# A nanobody against a DUF3224 domain-containing protein

The nanobody covers a surface of strands and loops on a DUF3224 domain-containing protein from Actinomycetes, a patch rich in valine, proline and glycine. No binder here has been made or tested, and both structures and outcomes are predictions.

Target sequence: MGKTATGTMKWEPWQPQPYAVQDGGPVLSRGTVVNHYTGDLVATGALECLVLTEADGTSPFQGLERVTGSLDGRQGSFVFRLDGVVRPGTAEATLTVVPDSGTGDLKGLRGEARYTSGNVGPDGHAEFTFEYELD

Starting binder: EVQLVESGGGLVQPGGSLRLSCAASGFKSKIDWSAWFRQAPGKEREFVAESFFGSFIIYGASVVGRFTMSRDDSKNTVYLQMNSLRAEDTAVYYCAAADSETSGGGYFYWGQGTLVTVSS

Computed backbone of the complex, before any changes:
Amino acid sequence: MGKTATGTMKWEPWQPQPYAVQDGGPVLSRGTVVNHYTGDLVATGALECLVLTEADGTSPFQGLERVTGSLDGRQGSFVFRLDGVVRPGTAEATLTVVPDSGTGDLKGLRGEARYTSGNVGPDGHAEFTFEYELD
Amino acid sequence: EVQLVESGGGLVQPGGSLRLSCAASGFKSKIDWSAWFRQAPGKEREFVAESFFGSFIIYGASVVGRFTMSRDDSKNTVYLQMNSLRAEDTAVYYCAAADSETSGGGYFYWGQGTLVTVSS
């Protein structure tokens, strides 16, 4: 029987670091982001991501995030694989638990989360929903 | 009524600098997103930069490393610092912005544009 966790995620300020710039083409950047989860997941995430910025500003990104903390009171860590897109004025992502990445009381964790934010400005947060199972 | 007014455009020599301003009024809450776009004669509108305030800034390929976005919350004004200007930067520059209510609905507003000409 699956469970649903909800909450917010706030990120510390960061800046994509361009590493490949193609004349007339997309910008490739990398980022290191610290995320703070509150709600049913109380945790800190360490995200390493790659961002591709297209000519119209659409910026798909992918990354791996080690999340350490408490999920519905269960202590441990796990890894999210992130796939998302930033568009002018909006952001959204799907986050998938990497199989066998759970530790402690989160061993065997599997699931998928997503967030959508039309406001990533001064408050710097997104609402998330996480559907998960533990064996 | 929401208004975005760009200023600071003009004629500048290659290698020079300009600072564009986008003064915002009429928003119901604090601006939390803004962007700059440009359109050169005969070309489609090109993304220049966007800022998710309090988070991060993304730059387009043609300007990364040369242009910087910033803001002054006390004046509700967004800036684009343009350094190392080139002839291909010649364009009408448009700002766009949204507050939390409009960005949450996927809407943003545009300014009227300001002309930047980079020429010897």

Numbering is sequential along each chain, with no antibody scheme, and residues belong to the binder unless labelled as the target's. Initially, CDR2 lies along target W11, W14 and Q15, CDR1 meets the target loops around P88 and P122, and framework F47 and V64 extend the footprint. Each mutant is built on and compared with the reference, the best design so far.

## E50S+S55N+S100N

Introduce E50S+S55N+S100N and what you get is a predicted decline in binding. In the reference, S55 of CDR2 hydrogen-bonds to target W11, while E50 and S100 only graze the surface. The mutant cannot be placed reliably, so the cause stays open.

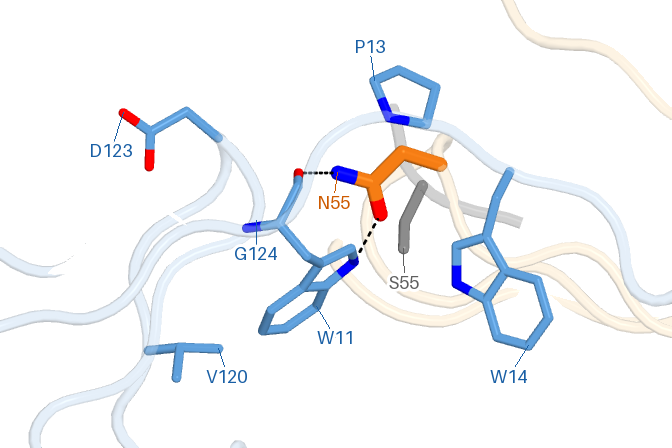
S55N near target W11 and W14, with the old side chain gray, the new one orange and target residues blue. Only one of the repeated predictions is pictured each time, with dashes for its possible hydrogen bonds; some don't hold up in repeat predictions, and the text doesn't count them.

## S100T+S103N

Carrying S100T+S103N, the binder is improved in predicted binding and becomes the reference. In CDR3, T100 has no lasting target contact, and N103 only brushes target G89 and T90. The contacts do not explain the gain.

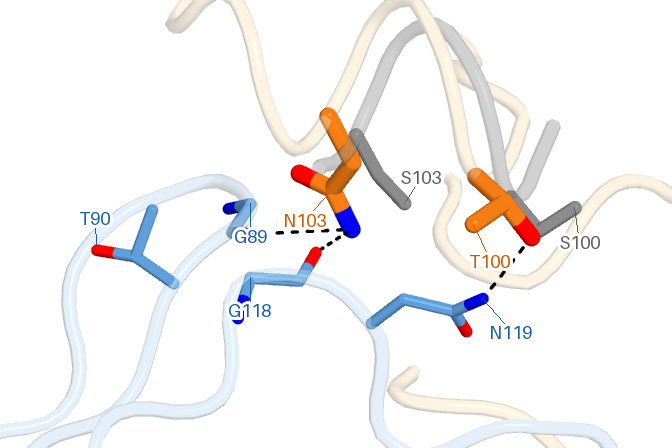
S100T and S103N with target G89, T90, G118 and N119.

## S55V+N103S

With S55V+N103S, the binder is now expected to bind less readily. Valine keeps the backbone bond to target W14 and touches target W11 and V120, but lacks the hydroxyl that bonded to that W11. This loss may matter, though position 103 changes too.

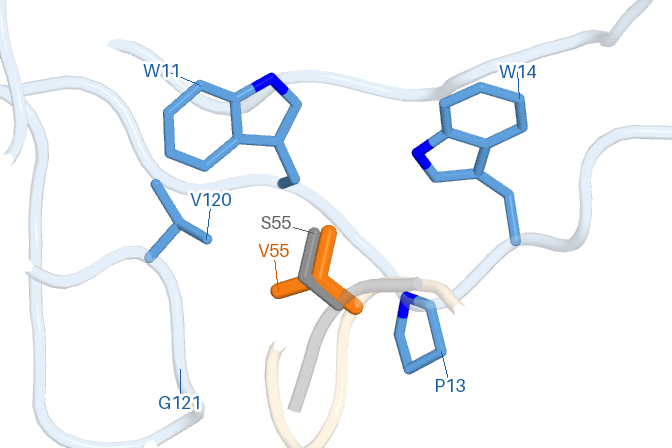
S55V with target W11, W14 and V120.

## S55N+I58N

Relative to the reference, S55N+I58N makes a far poorer binder in the model, with no dependable placement. I58 of CDR2 rests on target T53 and V86, where a polar amide plausibly fits badly, but S55N may share the blame.

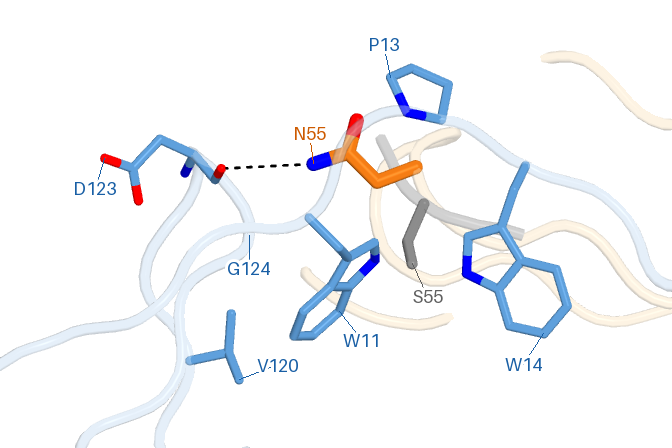
S55N with target W11, P13 and W14.

## I57F+I58L

Provided I57F+I58L is present, the binder's hold is predicted to tighten, and both swaps carry forward. F57 retains the backbone hydrogen bond to target Q15 and adds packing against it. Leucine, branching farther from the backbone than isoleucine, shifts position 58 from target T53 and V86 to target P16 and V51, perhaps a better nonpolar fit.

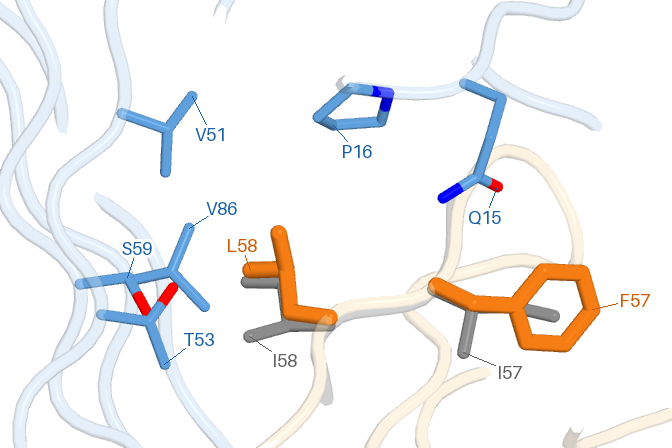
I57F and I58L with target Q15, P16, V51 and T53.

## F53L+L58I

F53L+L58I probably impairs binding severely, according to the prediction. The swaps remove a CDR2 ring from target W11 and V120 and the leucine from target P16 and V51. No trustworthy complex emerges, but since both replacements are hydrophobic, shape seems to matter.

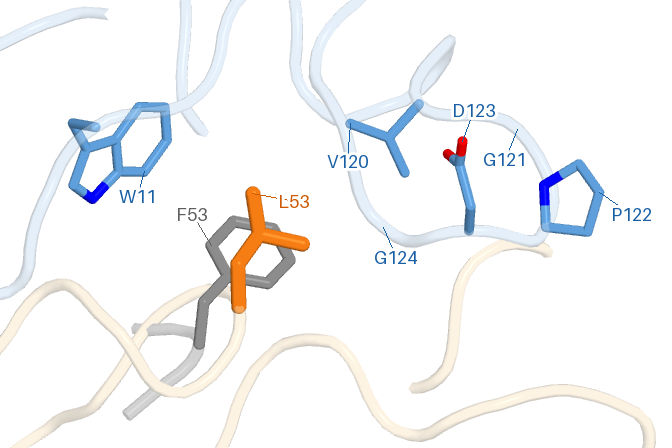
F53L with target W11 and V120.

## F56Q+F57N+Y59H

Introduce F56Q+F57N+Y59H and you get a steep decline in computed binding. In the reference, F56 covers target W14 and P16, F57 lies against target Q15, and Y59 is marginal. Polar replacements likely forfeit the ring packing, although the mutant's position is too uncertain to confirm it.

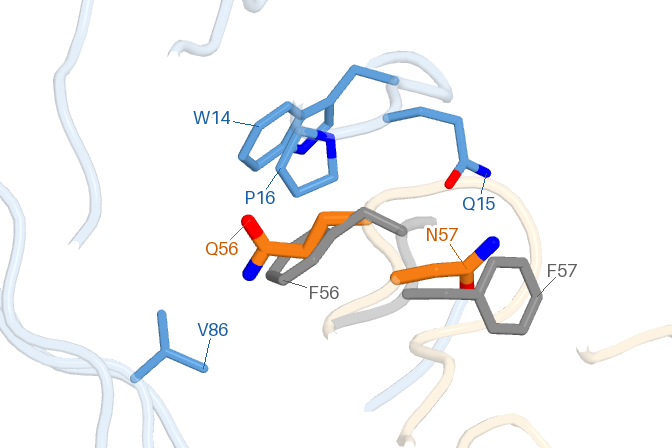
F56Q and F57N with target W14, Q15 and P16.

## L58V+G106I

Carrying L58V+G106I, the binder is greatly impaired in modelled binding. The shorter valine meets target T53 instead of P16 and V51, while I106 in CDR3 adds bulk against target G89. F52 also loses target T90 and A91, and either swap could be responsible.

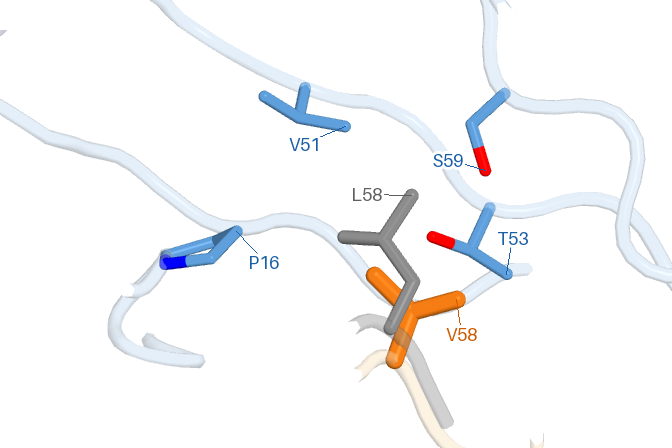
L58V with target P16, V51 and T53.

## F53M+F108L

With F53M+F108L, the binder is now predicted to bind more readily, making it the reference. Flexible M53 keeps target W11 and V120 and reaches target S117, which F52 also gains. In CDR3, L108 sits on target P88 as phenylalanine did. A closer fit near target S117 is plausible, but neither swap is tested alone.

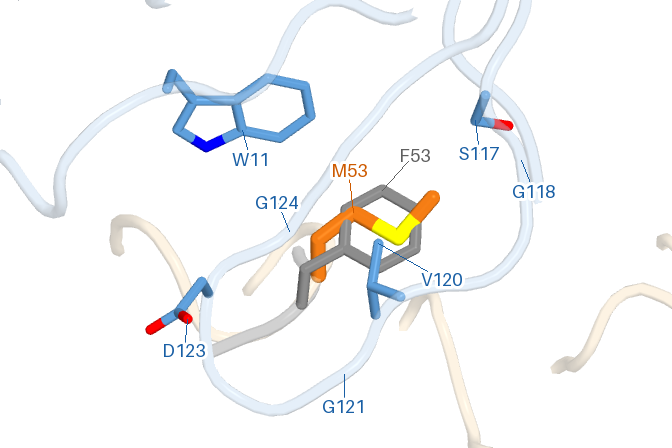
F53M with target W11, S117 and V120.

## L58G+L108F

Relative to the reference, L58G+L108F gives a much poorer predicted binder. Glycine has no side chain to offer target P16 and V51, and neighbouring F57 loses its backbone bond to target Q15. F108 still contacts target P88, so position 58 is the likelier cause.

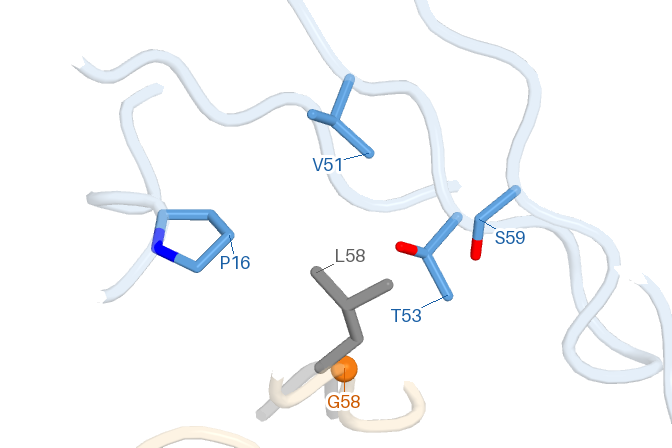
L58G with target P16, V51 and T53.

## E50R+Y59F

Provided E50R+Y59F is present, the modelled hold loosens sharply. Arginine hydrogen-bonds to target S59 as glutamate did, and position 59 of the binder stays peripheral, yet S55 loses its bonds to target W11 and W14. The longer, oppositely charged side chain may displace CDR2.

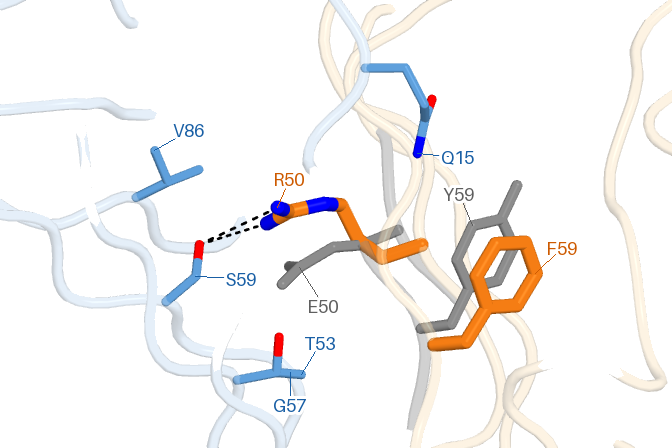
E50R and Y59F with target T53, G57 and S59.

## D32S+S55V+N103S

D32S+S55V+N103S is predicted to improve binding, and all three swaps are kept. S103 hydrogen-bonds to the backbone of target S117, T100 gains target V120, and S32 in CDR1 makes no stable contact. V55 gives up the hydrogen bond to target W11 but still leans on it. S55V+N103S fares worse in the earlier background, so D32S or the intervening swaps presumably make the difference.

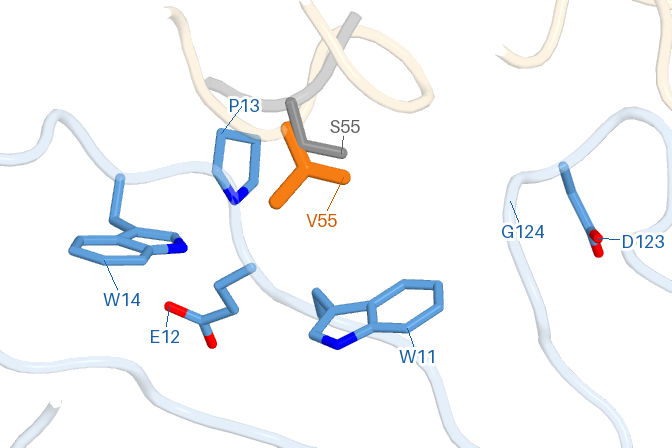
S55V with target W11, P13 and W14.

## F56H+S103A

Introduce F56H+S103A and the result is a decline in predicted binding. The smaller, more polar histidine keeps target W14 and P16 but loses target V86. Alanine lacks the hydroxyl that bonded to target S117. Both losses could contribute.

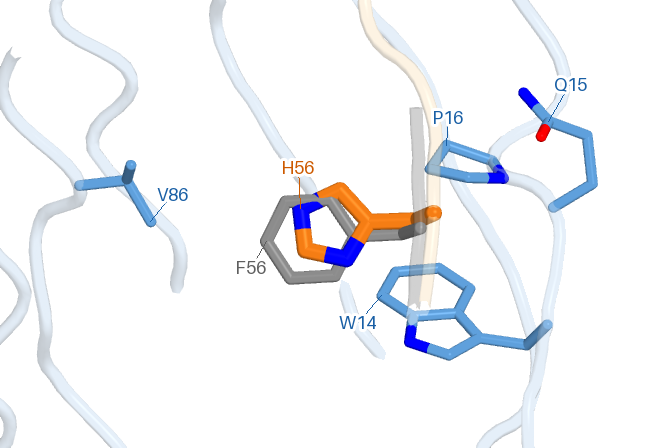
F56H with target W14, P16 and V86.

## M53F+V55L

Carrying M53F+V55L, the binder is about unchanged in computed binding, and the reference stands. F53 adds target G124 and L55 adds target P13, while T100 leaves target V120. This edge apparently accepts larger nonpolar groups without rewarding them.

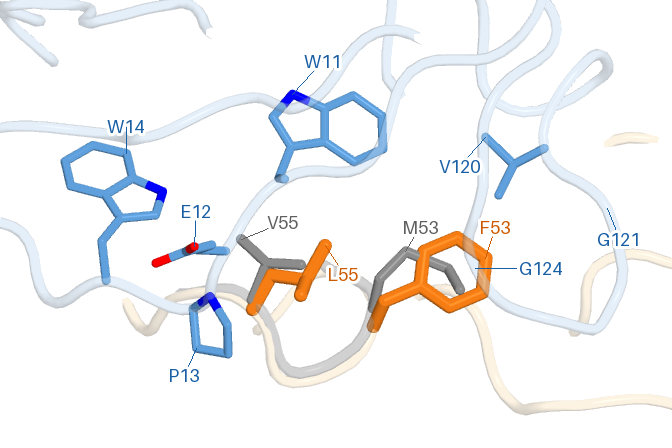
M53F and V55L with target W11, P13, V120 and G124.

## K30L+F57I

With K30L+F57I, the binder is expected to bind much as before, so neither swap is kept. L30 in CDR1 stays against target P122 without lysine's hydrogen bond, perhaps offset by a new one from W33 to target G89. I57 preserves the backbone bond to target Q15, which needs no ring.

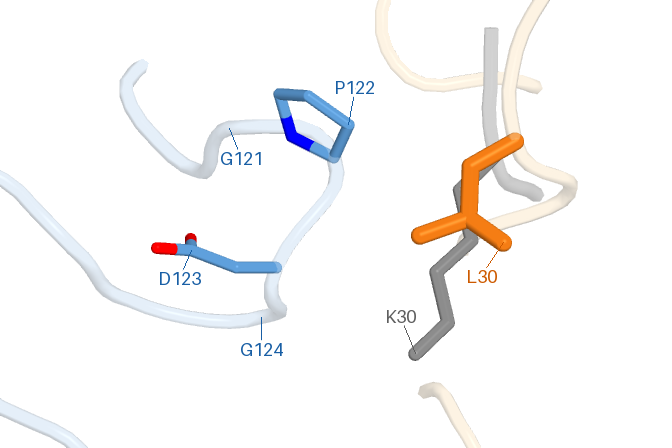
K30L with target G121, P122 and D123.

## F56Y+G104A

Relative to the reference, F56Y+G104A makes a far poorer binder in the prediction. Tyrosine, like histidine, retains target W14 and P16 but loses target V86, suggesting that polarity suits this spot badly. A104 scarcely meets the target, though replacing glycine could strain CDR3.

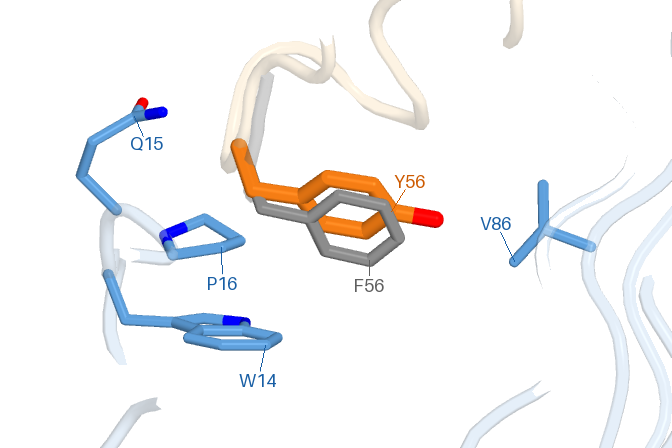
F56Y with target W14, P16 and V86.

## D32S+F53M+S55V+I57F+I58L+S100T+F108L

The best design carries these swaps, with position 103 back at serine, and is predicted to bind far better than the start, with a confidently modelled interface.

Final binder: EVQLVESGGGLVQPGGSLRLSCAASGFKSKISWSAWFRQAPGKEREFVAESFMGVFFLYGASVVGRFTMSRDDSKNTVYLQMNSLRAEDTAVYYCAAADTETSGGGYLYWGQGTLVTVSS

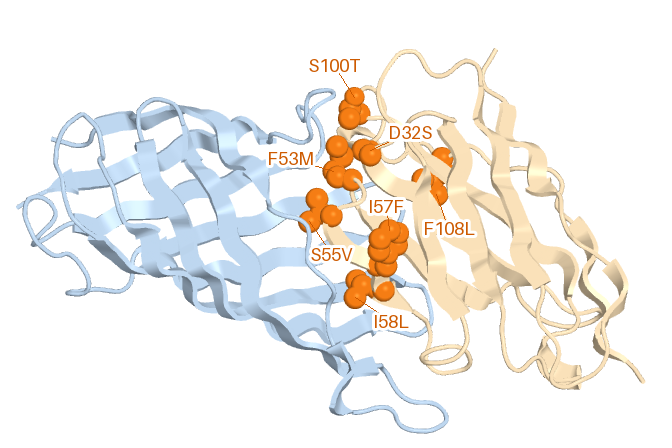
The final complex, with the target pale blue, the binder pale orange and side chains that differ from the start as orange spheres.

## What this target wants

The predictions favor a largely hydrophobic CDR2, with backbone hydrogen bonds from positions 55 and 57 to target W14 and Q15. The clearest preferences are leucine at 58, against target P16 and V51, and phenylalanine at 56, against target W14, P16 and V86. F52 and M53 extend the packing toward target S117 and V120. Around them, W33 and L108 meet target P88, framework F47 and V64 widen the contact, and E50 and S103 supply hydrogen bonds.

There appears to be latitude for methionine or phenylalanine at 53, valine or leucine at 55, and phenylalanine or isoleucine at 57. The predictions disfavor small, polar or beta-branched residues at 58, polar groups at 56, asparagine at 55, and serine or arginine at 50. Every mutant combines swaps, so each of these single-position preferences remains an inference.